# Nanobody swaps against an SMI1/KNR4 family protein

The target was an SMI1/KNR4 family protein from Micrococcales.

Target sequence: MTQRPALPELYERMVEAELTEIHPWALLLGDKWEHRATHIEEVFPGWEIVPFARRTDNDDVACWDGHRVVLIDDYDLMRDNGVVRRHVMREYPSMDEWLHTAVQDFIEFGPL

Starting nanobody (both chains numbered sequentially): EVQLVESGGGLVQAGGSLRLSCVASGITKSAALWAWYRQPPGNERDWVATILLDLELYADSVKGRFTVSRDNAKNTLYLQMNSLEPEDTATYYCWDLFFSIWGQGTLVTVSS

A model of the two together, with the target as the first chain:
Amino acid sequence: MTQRPALPELYERMVEAELTEIHPWALLLGDKWEHRATHIEEVFPGWEIVPFARRTDNDDVACWDGHRVVLIDDYDLMRDNGVVRRHVMREYPSMDEWLHTAVQDFIEFGPL
Amino acid sequence: EVQLVESGGGLVQAGGSLRLSCVASGITKSAALWAWYRQPPGNERDWVATILLDLELYADSVKGRFTVSRDNAKNTLYLQMNSLEPEDTATYYCWDLFFSIWGQGTLVTVSS
Repeated sequence: MTQRPALPELYERMVEAELTEIHPWALLLGDKWEHRATHIEEVFPGWEIVPFARRTDNDDVACWDGHRVVLIDDYDLMRDNGVVRRHVMREYPSMDEWLHTAVQDFIEFGPL
Repeated sequence: EVQLVESGGGLVQAGGSLRLSCVASGITKSAALWAWYRQPPGNERDWVATILLDLELYADSVKGRFTVSRDNAKNTLYLQMNSLEPEDTATYYCWDLFFSIWGQGTLVTVSS
């Protein structure tokens, strides 16, 4: 881990507003962030992505690559000819779009 | 005790406008995510609009006609409703993610 892109300003605003859980998403903070970032570097060496949120229902992780959000699975790996594949299950053109989708999904299931 | 109180409902002719307010009392922190829902007579509650930080989301049926906004200094959420139609007739509810609570509702009746 040598350099990672800075997270968008939206991320800081979410943390400051204590908007850290929108089921099933939970932000990766503190030690949880460090552990997940370390694991991603071990599994996908040299992929300059920053994890920022995980799904609590299936443990998929949303990462920022400096330009977009990519949704990945760093535990159930895909391989091409024995080499770990950097498979992007879904992408969002911005963290704003990821958040919009997360809120829309939350709204669909109703408030608690 | 935290409470949400909606106001601004009433009887209005089709094509008219109303501005709803939702005042949050008993809280000391700005809500990161607020929403308006509505329940037409004899029907299920439907999502109308959400404000999340500075992001605004709208149901397709109200896009371009309704505007959600807030005043954090007053702990107040607003819904500006323009070009009202008879199908907008409903009890309008405010909802707050942080406290997971609902207001008592304000009735909007749109006559043809």

Every structure and binding outcome described here was predicted by computation rather than measured.

## Round 1: threonine 50 to arginine, aspartate 54 to asparagine

Predicted affinity decreased sharply from the starting design, which remained the template for further swaps. In CDR2, Thr50 had grazed the target's Val103 and Ile107, and Asp54 had formed a salt bridge with its Arg13. No reliable pose emerged, but arginine plausibly suited that hydrophobic patch poorly, and asparagine lacked the bridging charge.

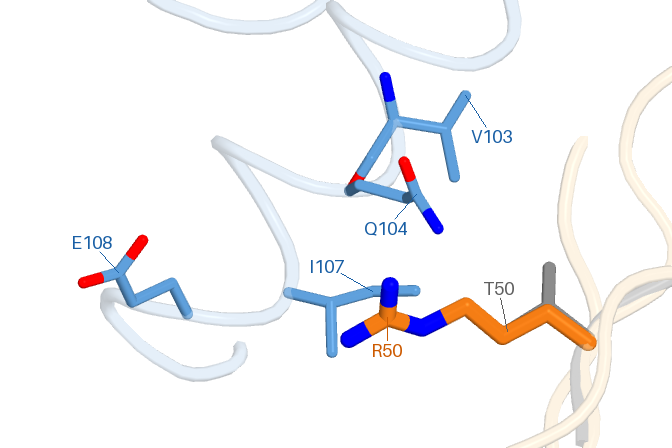
Threonine 50 to arginine, overlaid on the earlier pose near target Val103 and Ile107, with the old side chain gray, the new orange and target residues blue. Here and below, any dashes link polar atoms that lie close in one sampled model; the description keeps to bonds found in a majority of the models.

## Round 2: aspartate 54 to asparagine, leucine 97 to asparagine

This pair was expected to hurt. Leu97, in CDR3, had rested against target Phe106. The variant could not be placed confidently, though it had given up both that hydrophobic side chain and the charge facing target Arg13.

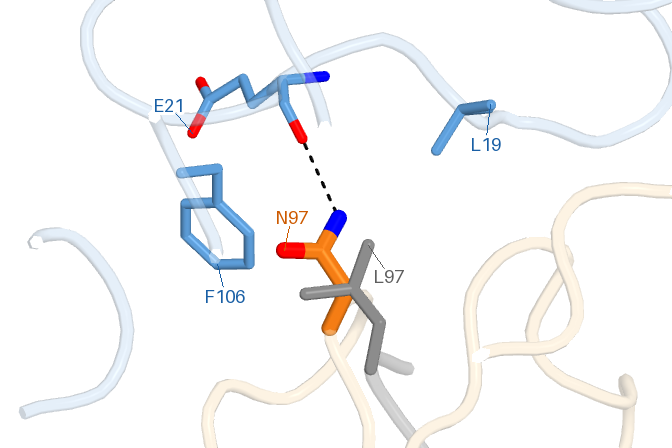
Leucine 97 to asparagine, with target Leu19, Glu21 and Phe106.

## Round 3: aspartate 54 to leucine, leucine 57 to phenylalanine

Computed binding went down, with no dependable pose. Leu57 of CDR2 had lain against the target's helical His100 and Val103. A ring may have fitted awkwardly there, or losing the salt bridge may have been enough.

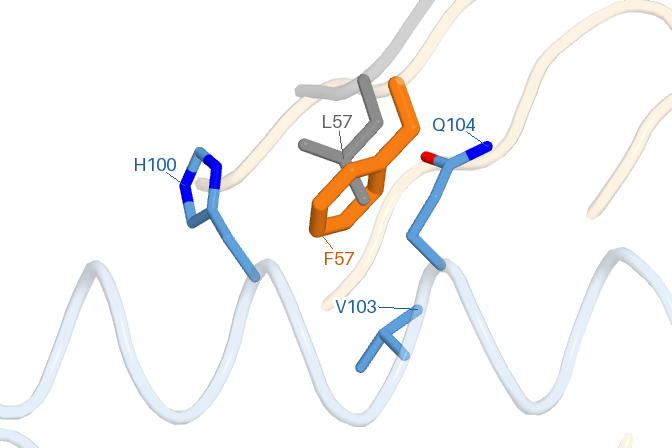
Leucine 57 to phenylalanine, with target His100, Val103 and Gln104.

## Round 4: lysine 29 to histidine, leucine 52 to methionine

Predicted affinity decreased. Lys29 in CDR1 had paired with target Glu18, while Leu52 in CDR2 had met target Leu19, Leu99 and Val103. The new arrangement was uncertain, but a shorter, mostly neutral histidine would be a poor salt-bridge partner.

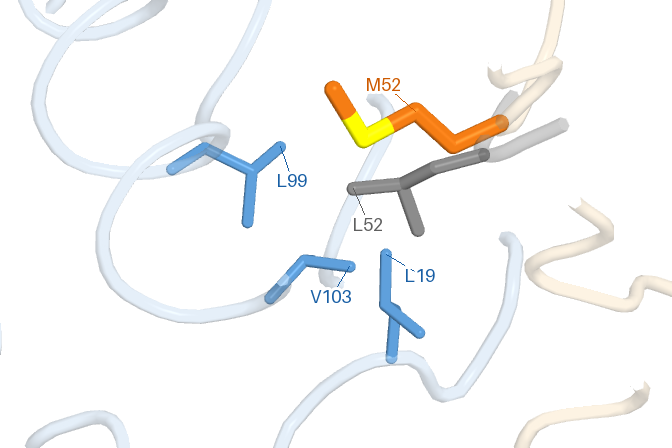
Leucine 52 to methionine, with target Leu19, Leu99 and Val103.

## Round 5: threonine 50 to leucine, aspartate 54 to tyrosine

These swaps were also expected to hurt, and yielded no trustworthy pose. Leucine offered more hydrophobic surface to target Val103 and Ile107, but tyrosine removed the charge opposite target Arg13.

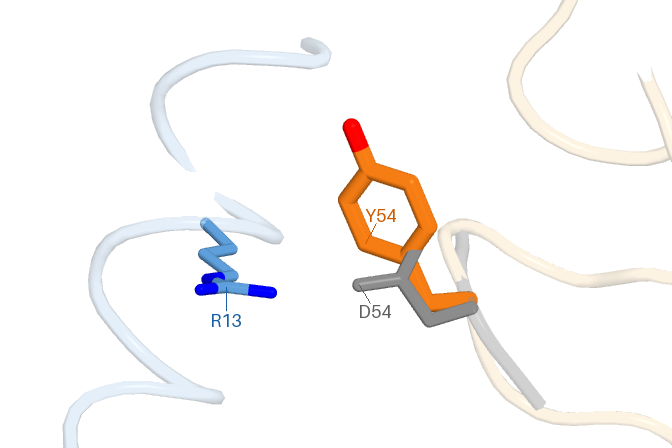
Aspartate 54 to tyrosine, with target Arg13.

## Round 6: threonine 50 to methionine, leucine 97 to valine

Computed binding fell, and the pose was again unresolved. Valine may have been too short to reach target Phe106, or methionine too long for the space beside target Val103 and Ile107.

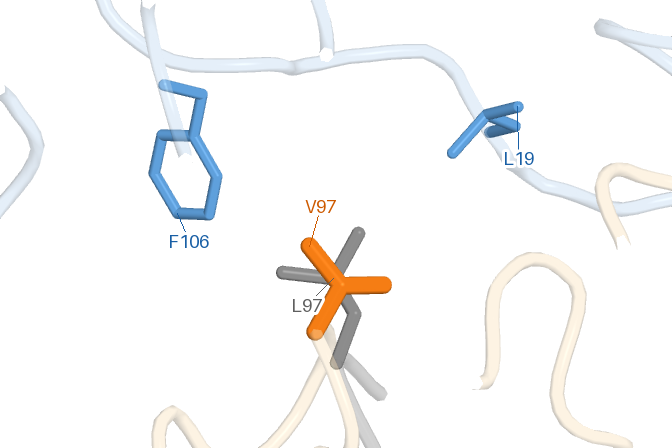
Leucine 97 to valine, with target Leu19 and Phe106.

## Round 7: leucine 53 to phenylalanine, leucine 97 to histidine

Predicted affinity increased, and this variant became the template. In CDR2, Leu53 had touched target Arg13 and Met14; the broader Phe53 also reached Leu10, Ala17 and Leu19. His97 kept the contact with target Phe106, added Ile22 and hydrogen-bonded to the backbone of Glu21. Its polar ring seemed suited to a spot where hydrophobic side chains adjoined exposed loop backbone. Either swap could have supplied the gain.

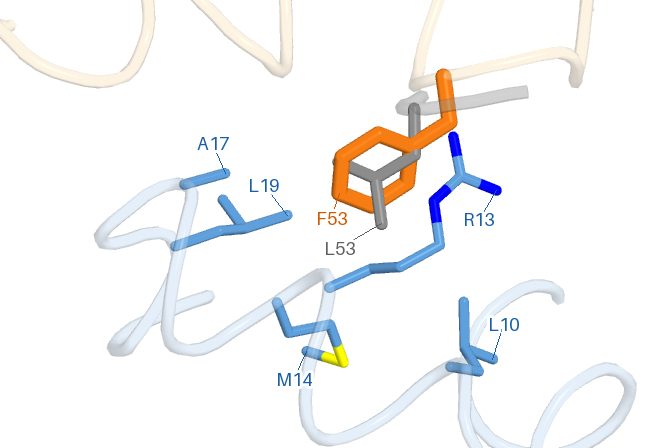
Leucine 53 to phenylalanine, with target Leu10, Arg13, Met14, Ala17 and Leu19.

## Round 8: alanine 31 to proline, leucine 57 to glycine

Computed binding went up substantially, and both swaps were carried forward. Position 31 in CDR1 made no lasting target contact before or after. Leu57 had by now only brushed target Val103, Gln104 and Ile107, and glycine made no steady contact.

Elsewhere, the binder's Leu33 regained target Val103, Trp95 traded target Pro111 for Leu112, and His97 hydrogen-bonded to the backbone of target Ala17. Proline may have stiffened CDR1, but the contacts did not readily explain so large a gain.

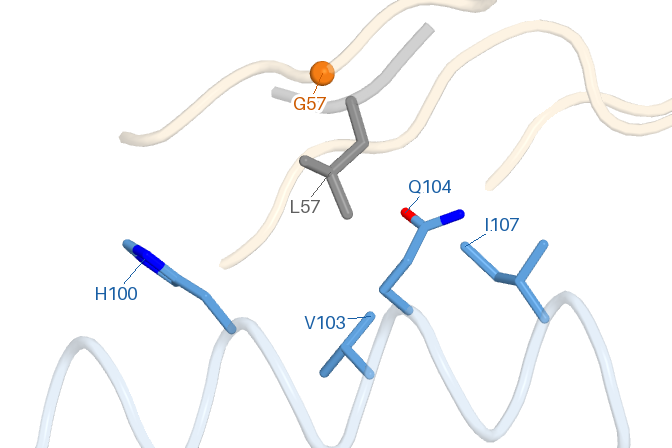
Leucine 57 to glycine, with target His100, Val103, Gln104 and Ile107.

## Round 9: lysine 29 to arginine, alanine 32 to lysine, leucine 33 to asparagine, phenylalanine 98 to leucine

Predicted affinity dropped steeply, leaving no credible pose. In the template, Lys29 had engaged target Glu18 and the Glu16 backbone, Ala32 had skimmed target Ala17, and Phe98 in CDR3 had leaned on Glu18. Leu33 had covered target Leu19 and Val103, so a polar asparagine there was one plausible cause.

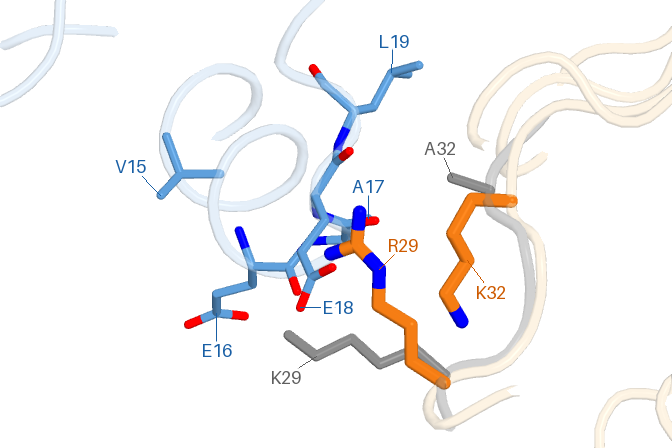
Lysine 29 to arginine and alanine 32 to lysine, overlaid on the earlier pose beside target Val15 through Leu19.

## Round 10: lysine 29 to arginine, leucine 52 to asparagine, histidine 97 to arginine, phenylalanine 99 to lysine

This set was expected to hurt badly. Leu52 had contacted target Leu99 and Val103, His97 had touched target Leu19, and Phe99 in CDR3 had grazed target Leu112. No firm pose resulted, perhaps because polar and charged groups now faced these hydrophobic residues.

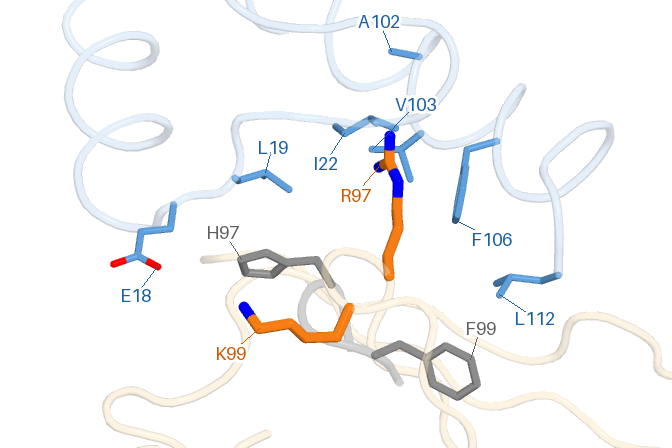
Histidine 97 to arginine and phenylalanine 99 to lysine, overlaid on the earlier pose near target Leu19, Phe106 and Leu112.

## Round 11: lysine 29 to threonine, alanine 32 to valine, phenylalanine 53 to tryptophan, tryptophan 95 to methionine

Computed binding went far down, without a convincing pose. Threonine removed the charge facing target Glu18, and methionine replaced the CDR3 ring lying against target Phe106 and Leu112. Tryptophan may also have been too bulky where Phe53 had met target Leu10 and Arg13.

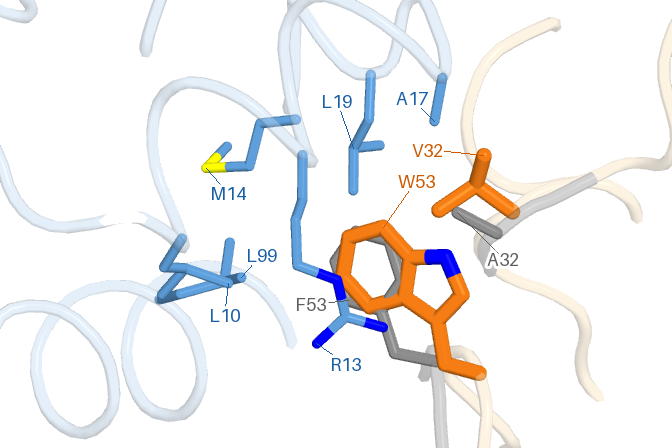
Phenylalanine 53 to tryptophan and alanine 32 to valine, overlaid on the earlier pose near target Leu10, Arg13 and Ala17.

## Round 12: lysine 29 to tryptophan, alanine 32 to glycine, leucine 33 to phenylalanine, leucine 52 to methionine

Predicted affinity decreased greatly. Phe33 added target Phe106 to its partners, and Met52 added target Leu19 and Ile22. However, Trp29 and Gly32 made no stable contact, and His97 lost its bond to the target's Ala17 backbone. The extra packing apparently could not replace the polar anchors on the target's Glu16 to Glu18 stretch.

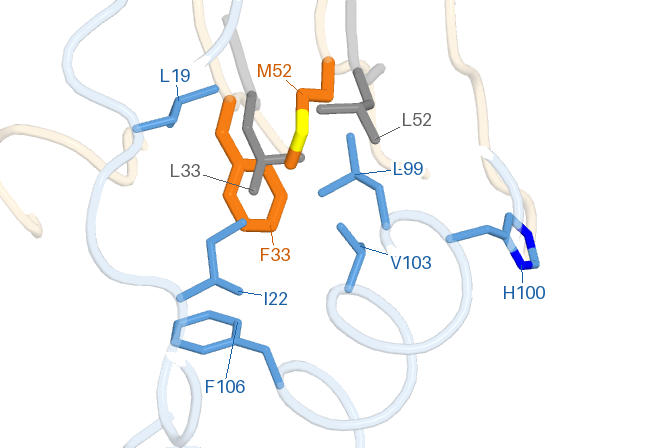
Leucine 52 to methionine and leucine 33 to phenylalanine, with target Leu19, Ile22, Leu99, Val103 and Phe106.

## Round 13: phenylalanine 53 to lysine, phenylalanine 99 to arginine

A large decrease in predicted affinity followed, and the pose was indeterminate. Lysine would have put a positive charge beside target Arg13 and Leu10, while arginine replaced a ring near target Leu112. Repulsion and lost packing were both plausible.

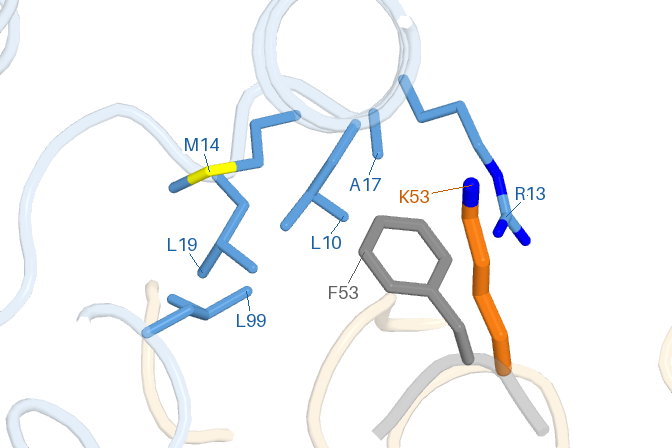
Phenylalanine 53 to lysine, overlaid on the earlier pose near target Leu10, Arg13 and Met14.

## Round 14: leucine 33 to tyrosine, phenylalanine 99 to serine

Computed binding fell markedly. Tyr33 kept target Val103 but exchanged Leu19 for Ile107, and Ser99 lost the light touch on target Leu112. The binder's Tyr37 and Trp95 also let go of target Leu112 and Phe106, respectively, suggesting that Phe99 might have supported its neighbors.

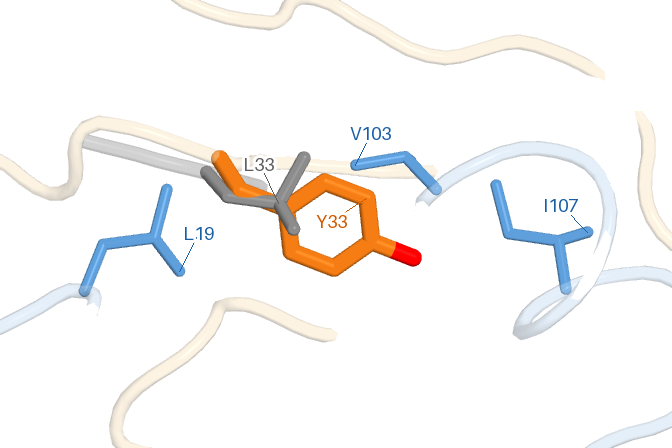
Leucine 33 to tyrosine, with target Leu19, Val103 and Ile107.

## Round 15: leucine 33 to tyrosine, leucine 52 to valine, aspartate 54 to glutamate, glycine 57 to leucine

Together these swaps were expected to help, and they gave the new template. Tyr33 now spanned target Leu19, Ile22, Val103 and Phe106, while Val52 kept only Val103. The smaller valine may have made room for the ring, which could explain the contrast with round 14, although Phe99 was also retained here.

Asp54 had no longer held a steady contact, and the longer Glu54 restored the salt bridge to target Arg13. Leu57 settled against target His100, Val103 and Gln104, while His97 returned to the target's Glu21 backbone and Phe106. No swap could be credited alone.

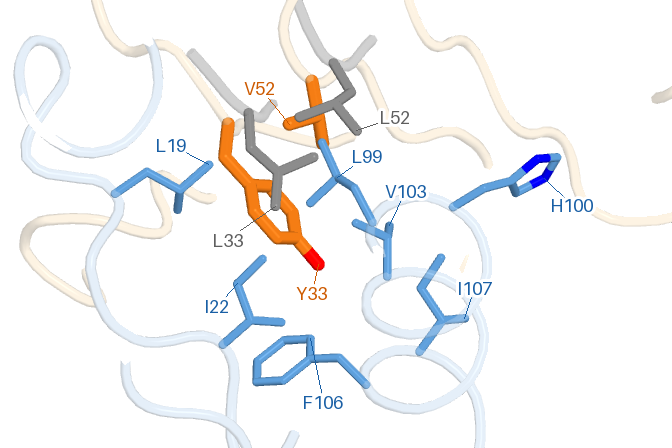
Leucine 33 to tyrosine and leucine 52 to valine, with target Leu19, Ile22, Val103 and Phe106.

## Round 16: phenylalanine 53 to aspartate, histidine 97 to tryptophan

Predicted affinity decreased heavily, and no pose was reliable. Aspartate might have complemented target Arg13, but could not replace a ring covering Leu10, Met14, Ala17 and Leu19. Tryptophan may have been too large to preserve the hydrogen bond to target Glu21.

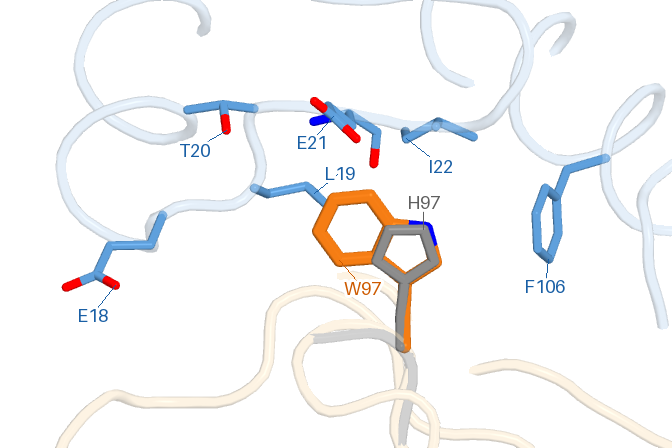
Histidine 97 to tryptophan, overlaid on the earlier pose near target Glu21, Ile22 and Phe106.

## Round 17: valine 52 to methionine, phenylalanine 98 to valine

Computed binding went down sharply, and the nanobody shifted. Met52 left target Val103 for Asp96, Leu99 and His100, while Val98 lost target Glu18. Tyr33 moved from target Leu19 and Ile22 to His100, and Lys29 lost its bond to the target's Glu16 backbone. The binder appeared to have slid away from the target's loop.

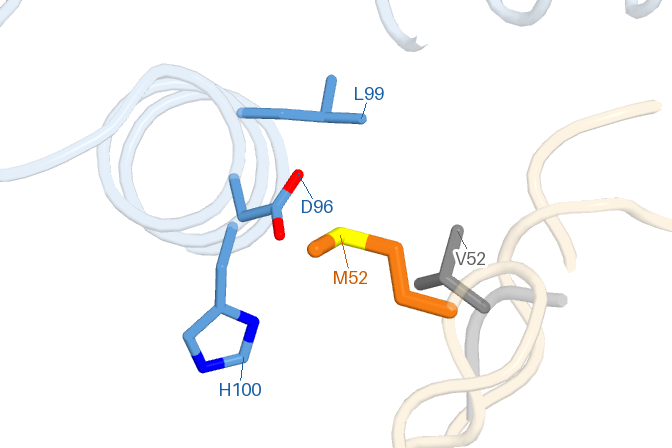
Valine 52 to methionine, with the old binder overlaid on the new pose near target Asp96, Leu99 and His100.

## What the target wants from a binder

The best design came from round 15, with predicted affinity far above the start and a confidently modelled interface. It carried Pro31, Tyr33, Val52, Phe53, Glu54 and His97, with Leu57 restored.

Final nanobody: EVQLVESGGGLVQAGGSLRLSCVASGITKSPAYWAWYRQPPGNERDWVATIVFELELYADSVKGRFTVSRDNAKNTLYLQMNSLEPEDTATYYCWDHFFSIWGQGTLVTVSS

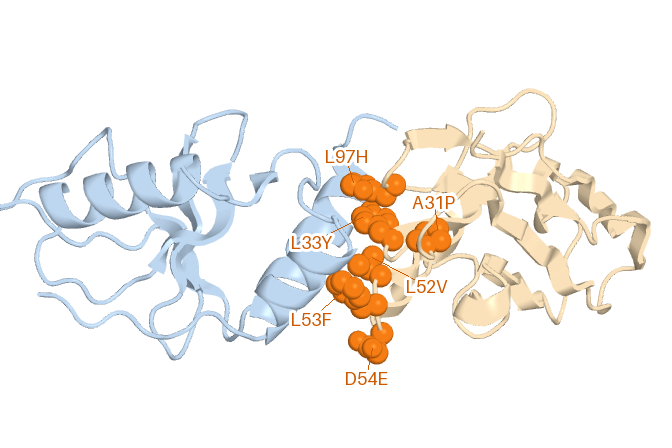
The final complex, with the target pale blue, the binder pale orange and side chains differing from the start as orange spheres.

The predictions favored hydrophobic coverage of the target's Leu19, Ile22, Val103 and Phe106, provided by tyrosine at binder position 33 alongside a small valine at 52. Phenylalanine at 53 suited the patch around target Leu10 and Met14, and leucine at 57 lay against target His100. The binder's Trp47 covered target Ile107, while Tyr37, Trp95 and Trp102 gathered around target Leu112.

Around that core, the models favored an acid at binder position 54 for target Arg13, lysine at 29 for the Glu16 backbone, histidine at 97 for the Glu21 backbone, and phenylalanine at 98 against Glu18.

They disfavored designs with a charge at binder position 53, methionine at 52, or replacements for Lys29, Thr50, Phe98 or Phe99. Because every swap came with others, these preferences remained inferences about combinations.